How does an antibody grip a surface where hydrophobic side chains lie among small polar residues and exposed backbone? Burying nonpolar groups is favorable, but taking polar ones out of water has a cost. This was the problem posed by a site on an NADH dehydrogenase from Clostridia.

Target sequence, possibly a single domain: MDVLVCIGSSCHVRGSYEIMNNLKAMITEKDLDSQVQVKVAFCLGYCKAGVTIKVDEQLVTGVTKENLTEVFDEYVLKKVD

Starting antibody Fv: VH: EVQLVESGGGLVQPGGSLRLSCAASGFTISDSLMHWVRQAPGKGLEWVASILPRLGETSYADSVKGRFTISADTSKNTAYLQMNSLRAEDTAVYYCARSDVWYSDTIEFAYWGQGTLVTVSS VL: DIQMTQSPSSLSASVGDRVTITCRASQSIYNALAWYQQKPGKAPKLLIYSASSLQSGVPSRFSGSRSGTDFTLTISSLQPEDFATYYCQQSYGETLTFGQGTKVEIK

All structures and outcomes here were computed, so experiments might show different binding effects. Numbering is sequential along each chain. Antibody residues are marked heavy or light, and unmarked residues belong to the target. Each candidate was built on and compared with the working design, initially the starting Fv, and its edits were carried forward only where stated.

The first candidate, heavy p.Asp105Thr / light p.Tyr30Met, had lower predicted affinity. Heavy Asp105 in CDR-H3 had hydrogen-bonded to the Gly8 backbone and to Ser10, whereas threonine only grazed them. In CDR-L1, methionine kept the tyrosine's contact with Tyr46 but lost Gly45. Either loss could have mattered.

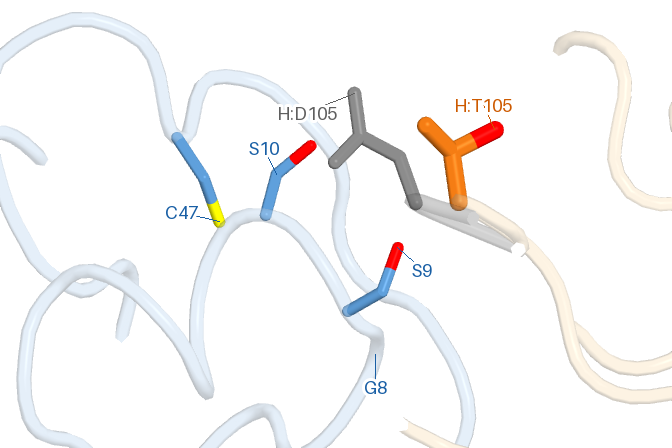
Heavy p.Asp105Thr beside Gly8, Ser9 and Ser10, with the old side chain gray, the new one orange and target residues blue. In every panel, a dashed line is a polar contact in that particular model; only those that persist from model to model count as bonds in the text.

With heavy p.Ser104Gly / light p.Tyr30Trp / light p.Gly93Phe, the modelled interface deteriorated sharply. The antibody could not be placed reliably, so the new contacts were unknown. Light Gly93 in CDR-L3 had paired its backbone with those of Phe42 and Cys43, a close approach that may have left no room for a ring.

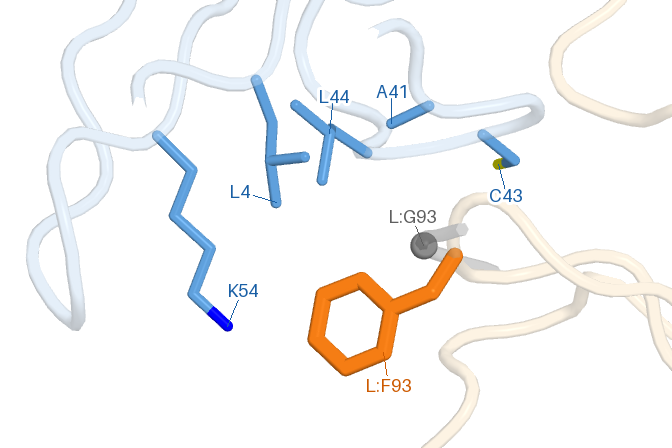
Light p.Gly93Phe near Ala41, Cys43 and Leu44.

Heavy p.Val101Ser / light p.Tyr30Asn / light p.Glu94His was predicted to be strongly deleterious. Serine traded valine's contact with Val13 for a backbone hydrogen bond to Ser9, and asparagine scarcely reached Tyr46. Histidine stayed against Leu4 but lacked glutamate's salt bridge to Lys39. The new bond apparently could not repay these losses.

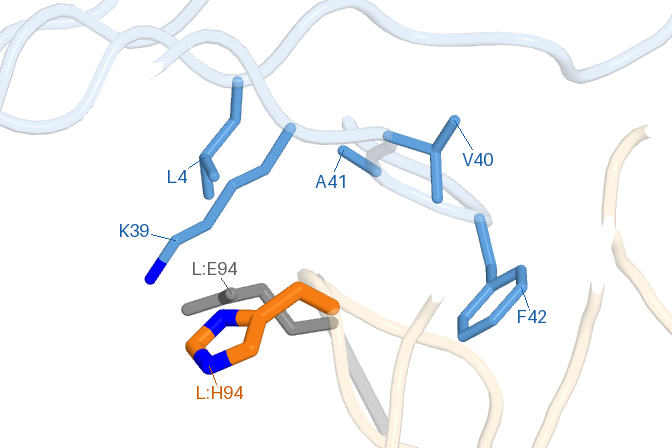
Light p.Glu94His with Leu4 and Lys39.

Predicted affinity was much lower for light p.Tyr30Arg / p.Ala32Gln, and no trustworthy complex emerged. Light Ala32 had sat directly against Cys43, so glutamine may have crowded that spot, while arginine removed the aromatic cover over Gly45 and Tyr46.

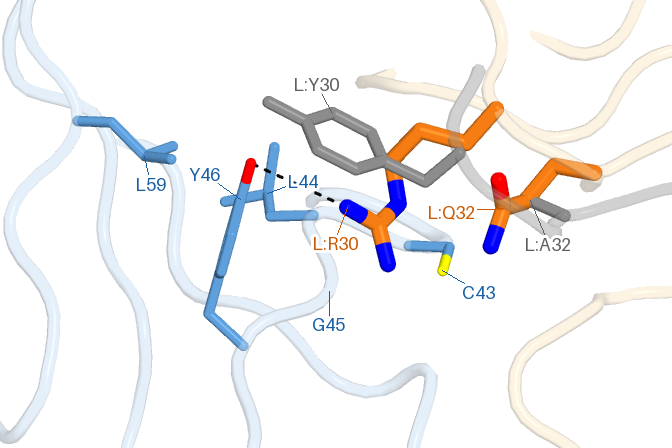
Light p.Tyr30Arg / p.Ala32Gln along the target loop from Cys43 to Tyr46.

With heavy p.Ser59Asn / p.Trp102Tyr / p.Ile107Met, the modelled interface improved, and this became the working design. Asparagine in CDR-H2 kept serine's contact with Phe42 and added a hydrogen bond to the Val40 backbone, a natural partner for an amide. Tyrosine lay against His12, where tryptophan had only brushed Ser10 and Arg14. Methionine, like isoleucine, met Phe42, and heavy Val101 gained a backbone bond with Ser9. No single edit could be credited.

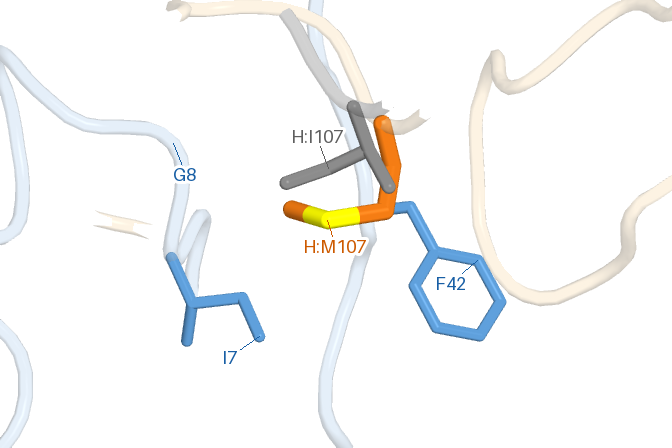
Heavy p.Ile107Met with Ile7, Gly8 and Phe42.

Heavy p.Asp105Gln / light p.Glu94Leu was predicted to be very harmful. Glutamine lost aspartate's hydrogen bonds to Ser9 and Ser10, and heavy Val101 lost its bond too. Together with the threonine result, this suggested that the serines suited a short carboxylate. Leucine touched Leu4 and Lys39 and removed a like charge near Asp2, but gave up the salt bridge.

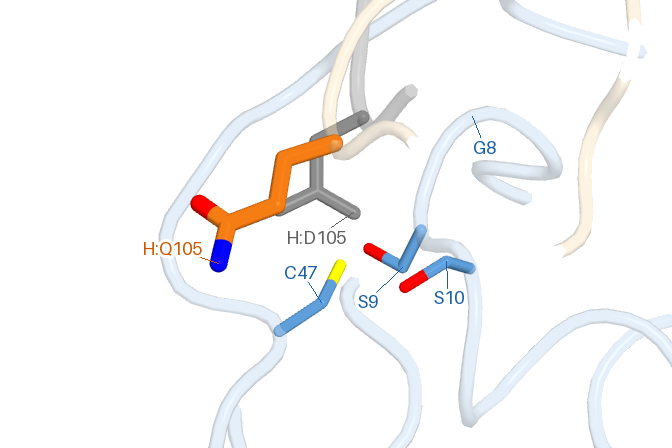
Heavy p.Asp105Gln near Gly8, Ser9 and Ser10.

The candidate heavy p.Asp105Ser / light p.Glu94Gly / light p.Leu96Ser had far lower predicted affinity. Its binding geometry was too uncertain to read. The replaced side chains had bonded to Ser9 and Ser10, paired with Lys39 and covered Phe42, so several anchors were probably weakened at once.

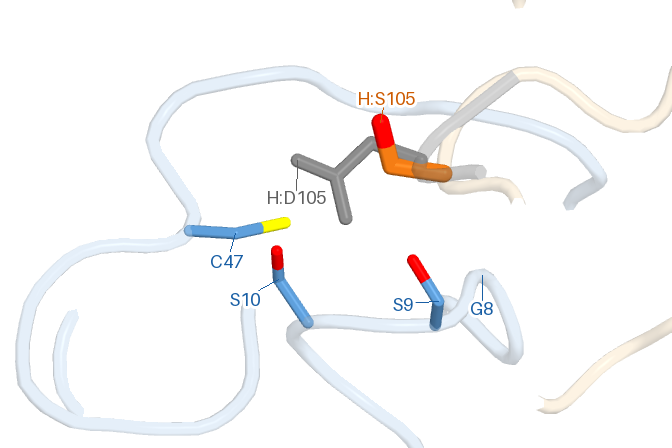
Heavy p.Asp105Ser with Ser9, Ser10 and Cys47.

Under light p.Ala32Phe / p.Ser91Ile, the modelled interface deteriorated severely, leaving no dependable structure. Both original residues had met Cys43, the serine through a backbone hydrogen bond. Such bonds need close approach, which bulkier side chains may have prevented.

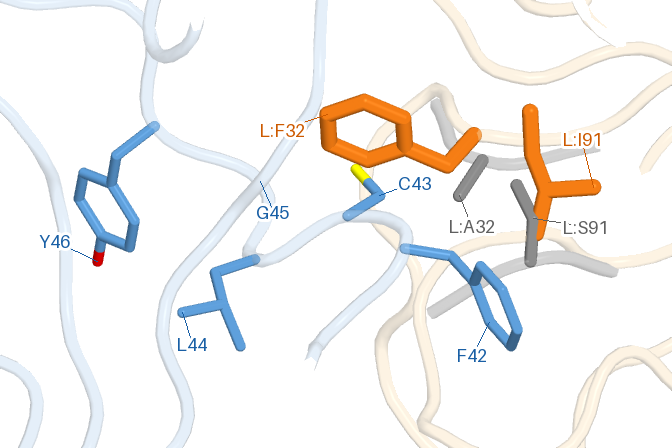
Light p.Ala32Phe / p.Ser91Ile laid onto the earlier design's pose, beside Phe42, Cys43 and Leu44.

Heavy p.Leu33Ile / p.Tyr103Lys was predicted to be beneficial and was carried forward. In CDR-H1, isoleucine kept leucine's contact with Ile7 but not Phe42, while lysine, like tyrosine, hardly reached Ser9. Elsewhere, heavy Leu52 gained Val40, heavy Leu55 lost Met20, and heavy Val101 lost its bond to Ser9. These contacts did not explain the gain.

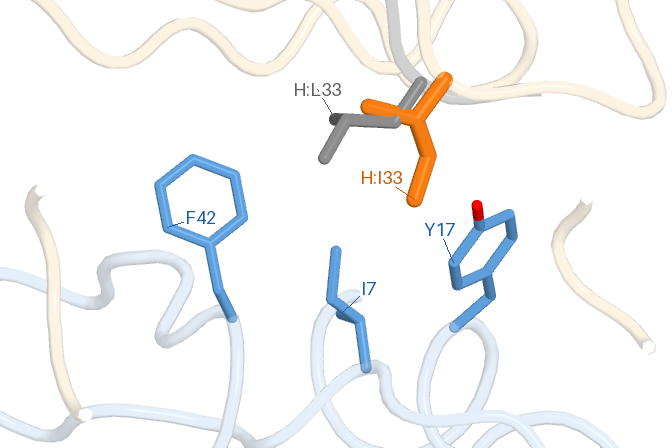
Heavy p.Leu33Ile among Ile7, Tyr17 and Phe42.

For heavy p.Ser50Glu / light p.Tyr92Phe, predicted affinity was much lower, and the placement of the antibody was unresolved. Heavy Ser50 had rested on Phe42, so glutamate may have forced a charge into a nonpolar spot. Removing the hydroxyl of light Tyr92, which had lain against Cys43 and Leu44, looked milder but was not tested alone.

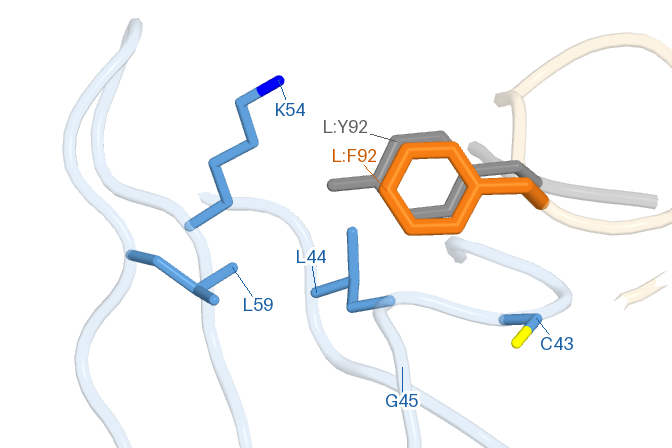
Light p.Tyr92Phe laid onto the earlier design's pose, near Cys43 and Leu44.

Heavy p.Glu57Met / p.Val101Gln gave higher predicted affinity and entered the working design. Methionine gave up a salt bridge with Lys24 and contact with Met20, lying instead along Lys24, Lys39 and Val40; lysine's long carbon chain can serve as a nonpolar surface. Glutamine kept the contact that valine now made with His12 and added hydrogen bonds to Tyr17 and the Ile7 backbone. Heavy Tyr102 also bonded to His12 and heavy Leu55 regained Met20, though heavy Asp105 lost a bond to the Ser9 backbone. The gains plausibly outweighed the lost ion pair.

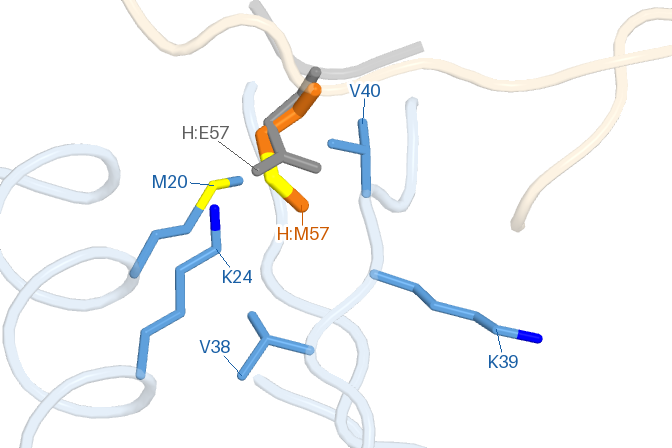
Heavy p.Glu57Met with Met20, Lys24, Lys39 and Val40.

The pair heavy p.Leu52Asn / p.Arg54Thr was predicted to be highly deleterious. Leucine had spanned Ile7, Tyr17, Met20 and Val40, whereas asparagine reached only Tyr17, albeit with a hydrogen bond. Threonine kept arginine's contact with Tyr17. Heavy Gln101 lost its hold on Ile7 and His12, and light Glu94 left Leu4. Uncovering the hydrophobic patch was a likely cost.

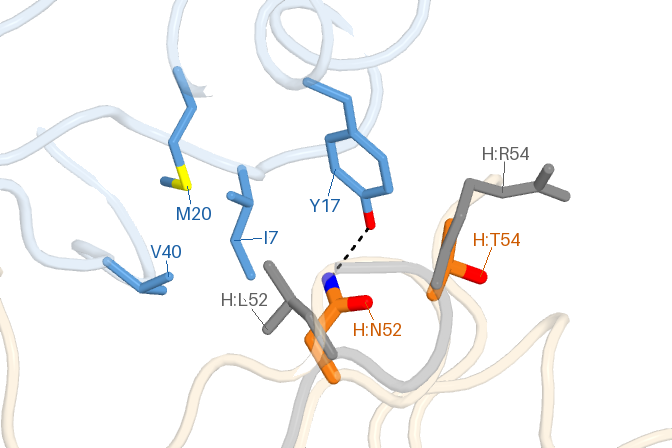
Heavy p.Leu52Asn / p.Arg54Thr facing Ile7, Tyr17, Met20 and Val40.

With heavy p.Leu55Phe / p.Met57Gln, the modelled interface deteriorated. Phenylalanine added Asn21 to leucine's contacts with Tyr17 and Met20. Glutamine left Lys39, touched Met20 and Val40, and hydrogen-bonded to Lys24 and the Val38 backbone, while heavy Arg54 lost Tyr17. The contacts offered no clear cause, a reminder that extra hydrogen bonds need not help.

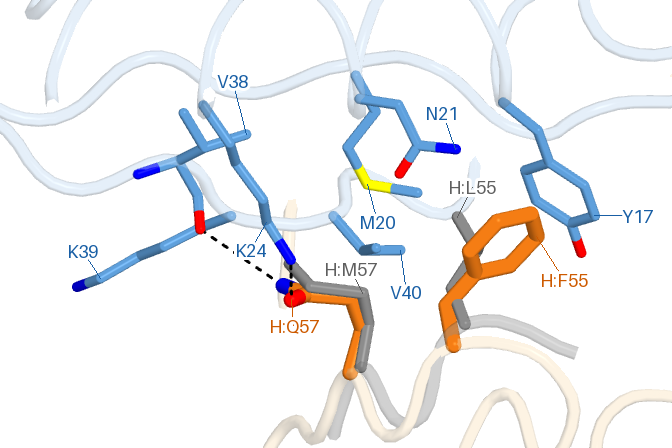
Heavy p.Leu55Phe / p.Met57Gln near Tyr17, Met20, Asn21, Lys24 and Val38.

Heavy p.Met57Phe / p.Lys103Ser was predicted to be roughly neutral and was not kept. The ring retained Lys24 and Val40 and exchanged Lys39 for Met20 and Val38. Serine, like lysine, only skimmed Ser9. Both positions seemed to allow some variety.

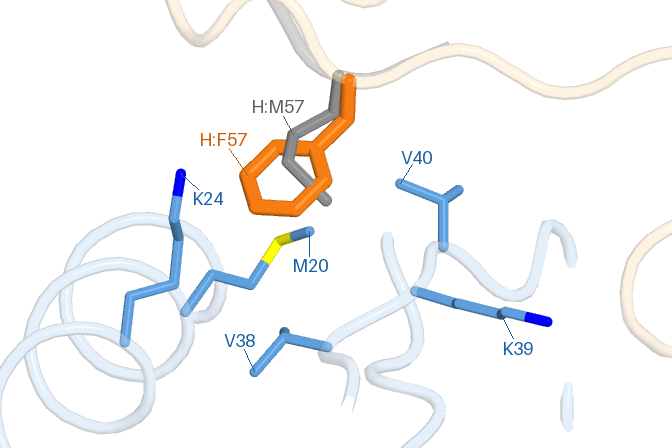
Heavy p.Met57Phe with Met20, Lys24, Val38 and Val40.

After heavy p.Leu52Ala / heavy p.Met107Ile / light p.Tyr92Lys, predicted affinity was far lower. Alanine fell short of the patch that leucine had covered, and isoleucine kept Phe42 but lost the contact that methionine had by now made with Ile7. Lysine grazed Cys43 and missed Leu44, and heavy Gln101 no longer rested on Tyr17. The combined loss of packing was the probable cause.

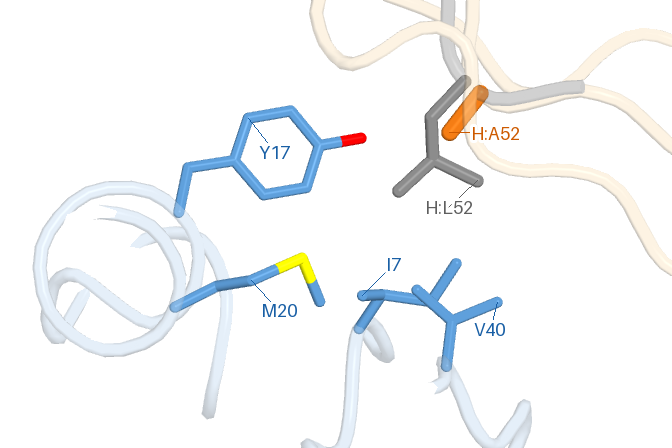
Heavy p.Leu52Ala opposite Ile7, Tyr17, Met20 and Val40.

The best design overall carried heavy p.Leu33Ile / p.Glu57Met / p.Ser59Asn / p.Val101Gln / p.Trp102Tyr / p.Tyr103Lys / p.Ile107Met and an unchanged light chain. Its interface was confidently modelled, and its predicted affinity was far higher than at the start.

Final antibody Fv: VH: EVQLVESGGGLVQPGGSLRLSCAASGFTISDSIMHWVRQAPGKGLEWVASILPRLGMTNYADSVKGRFTISADTSKNTAYLQMNSLRAEDTAVYYCARSDQYKSDTMEFAYWGQGTLVTVSS VL: DIQMTQSPSSLSASVGDRVTITCRASQSIYNALAWYQQKPGKAPKLLIYSASSLQSGVPSRFSGSRSGTDFTLTISSLQPEDFATYYCQQSYGETLTFGQGTKVEIK

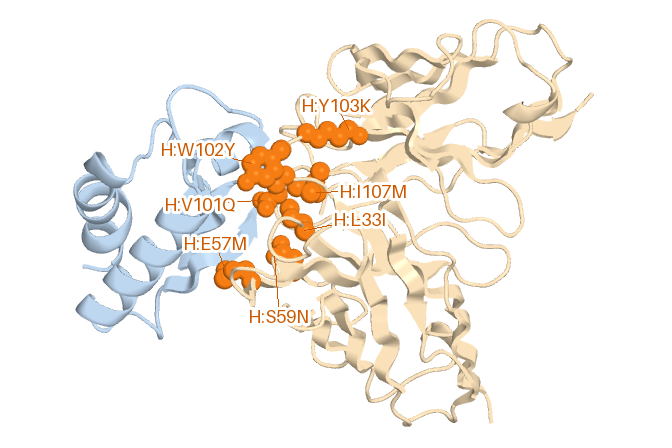
The whole final complex, with the target pale blue, the antibody pale orange and the side chains that differ from the start as orange spheres.

Because edits always came in groups, the lessons for single positions remain inferences. The predictions favored nonpolar cover over Ile7, Tyr17, Met20, Val40 and Phe42, supplied by heavy Ile33, Trp47, Leu52, Leu55 and Met107 and by light Leu96, with methionine or phenylalanine at heavy position 57. Around this core they favored well-placed polar groups: heavy Asp105 at Ser9 and Ser10, amides at heavy positions 59 and 101 reaching target backbone, heavy Tyr102 at His12, and light Glu94 opposite Lys39. Along the loop from Phe42 to Tyr46, they favored keeping the tyrosines at light positions 30 and 92, and small residues at light positions 32, 91 and 93 and heavy position 50. They disfavored adding bulk or charge at those close approaches, shrinking heavy Leu52 or making it polar, and removing the carboxylates of heavy Asp105 and light Glu94.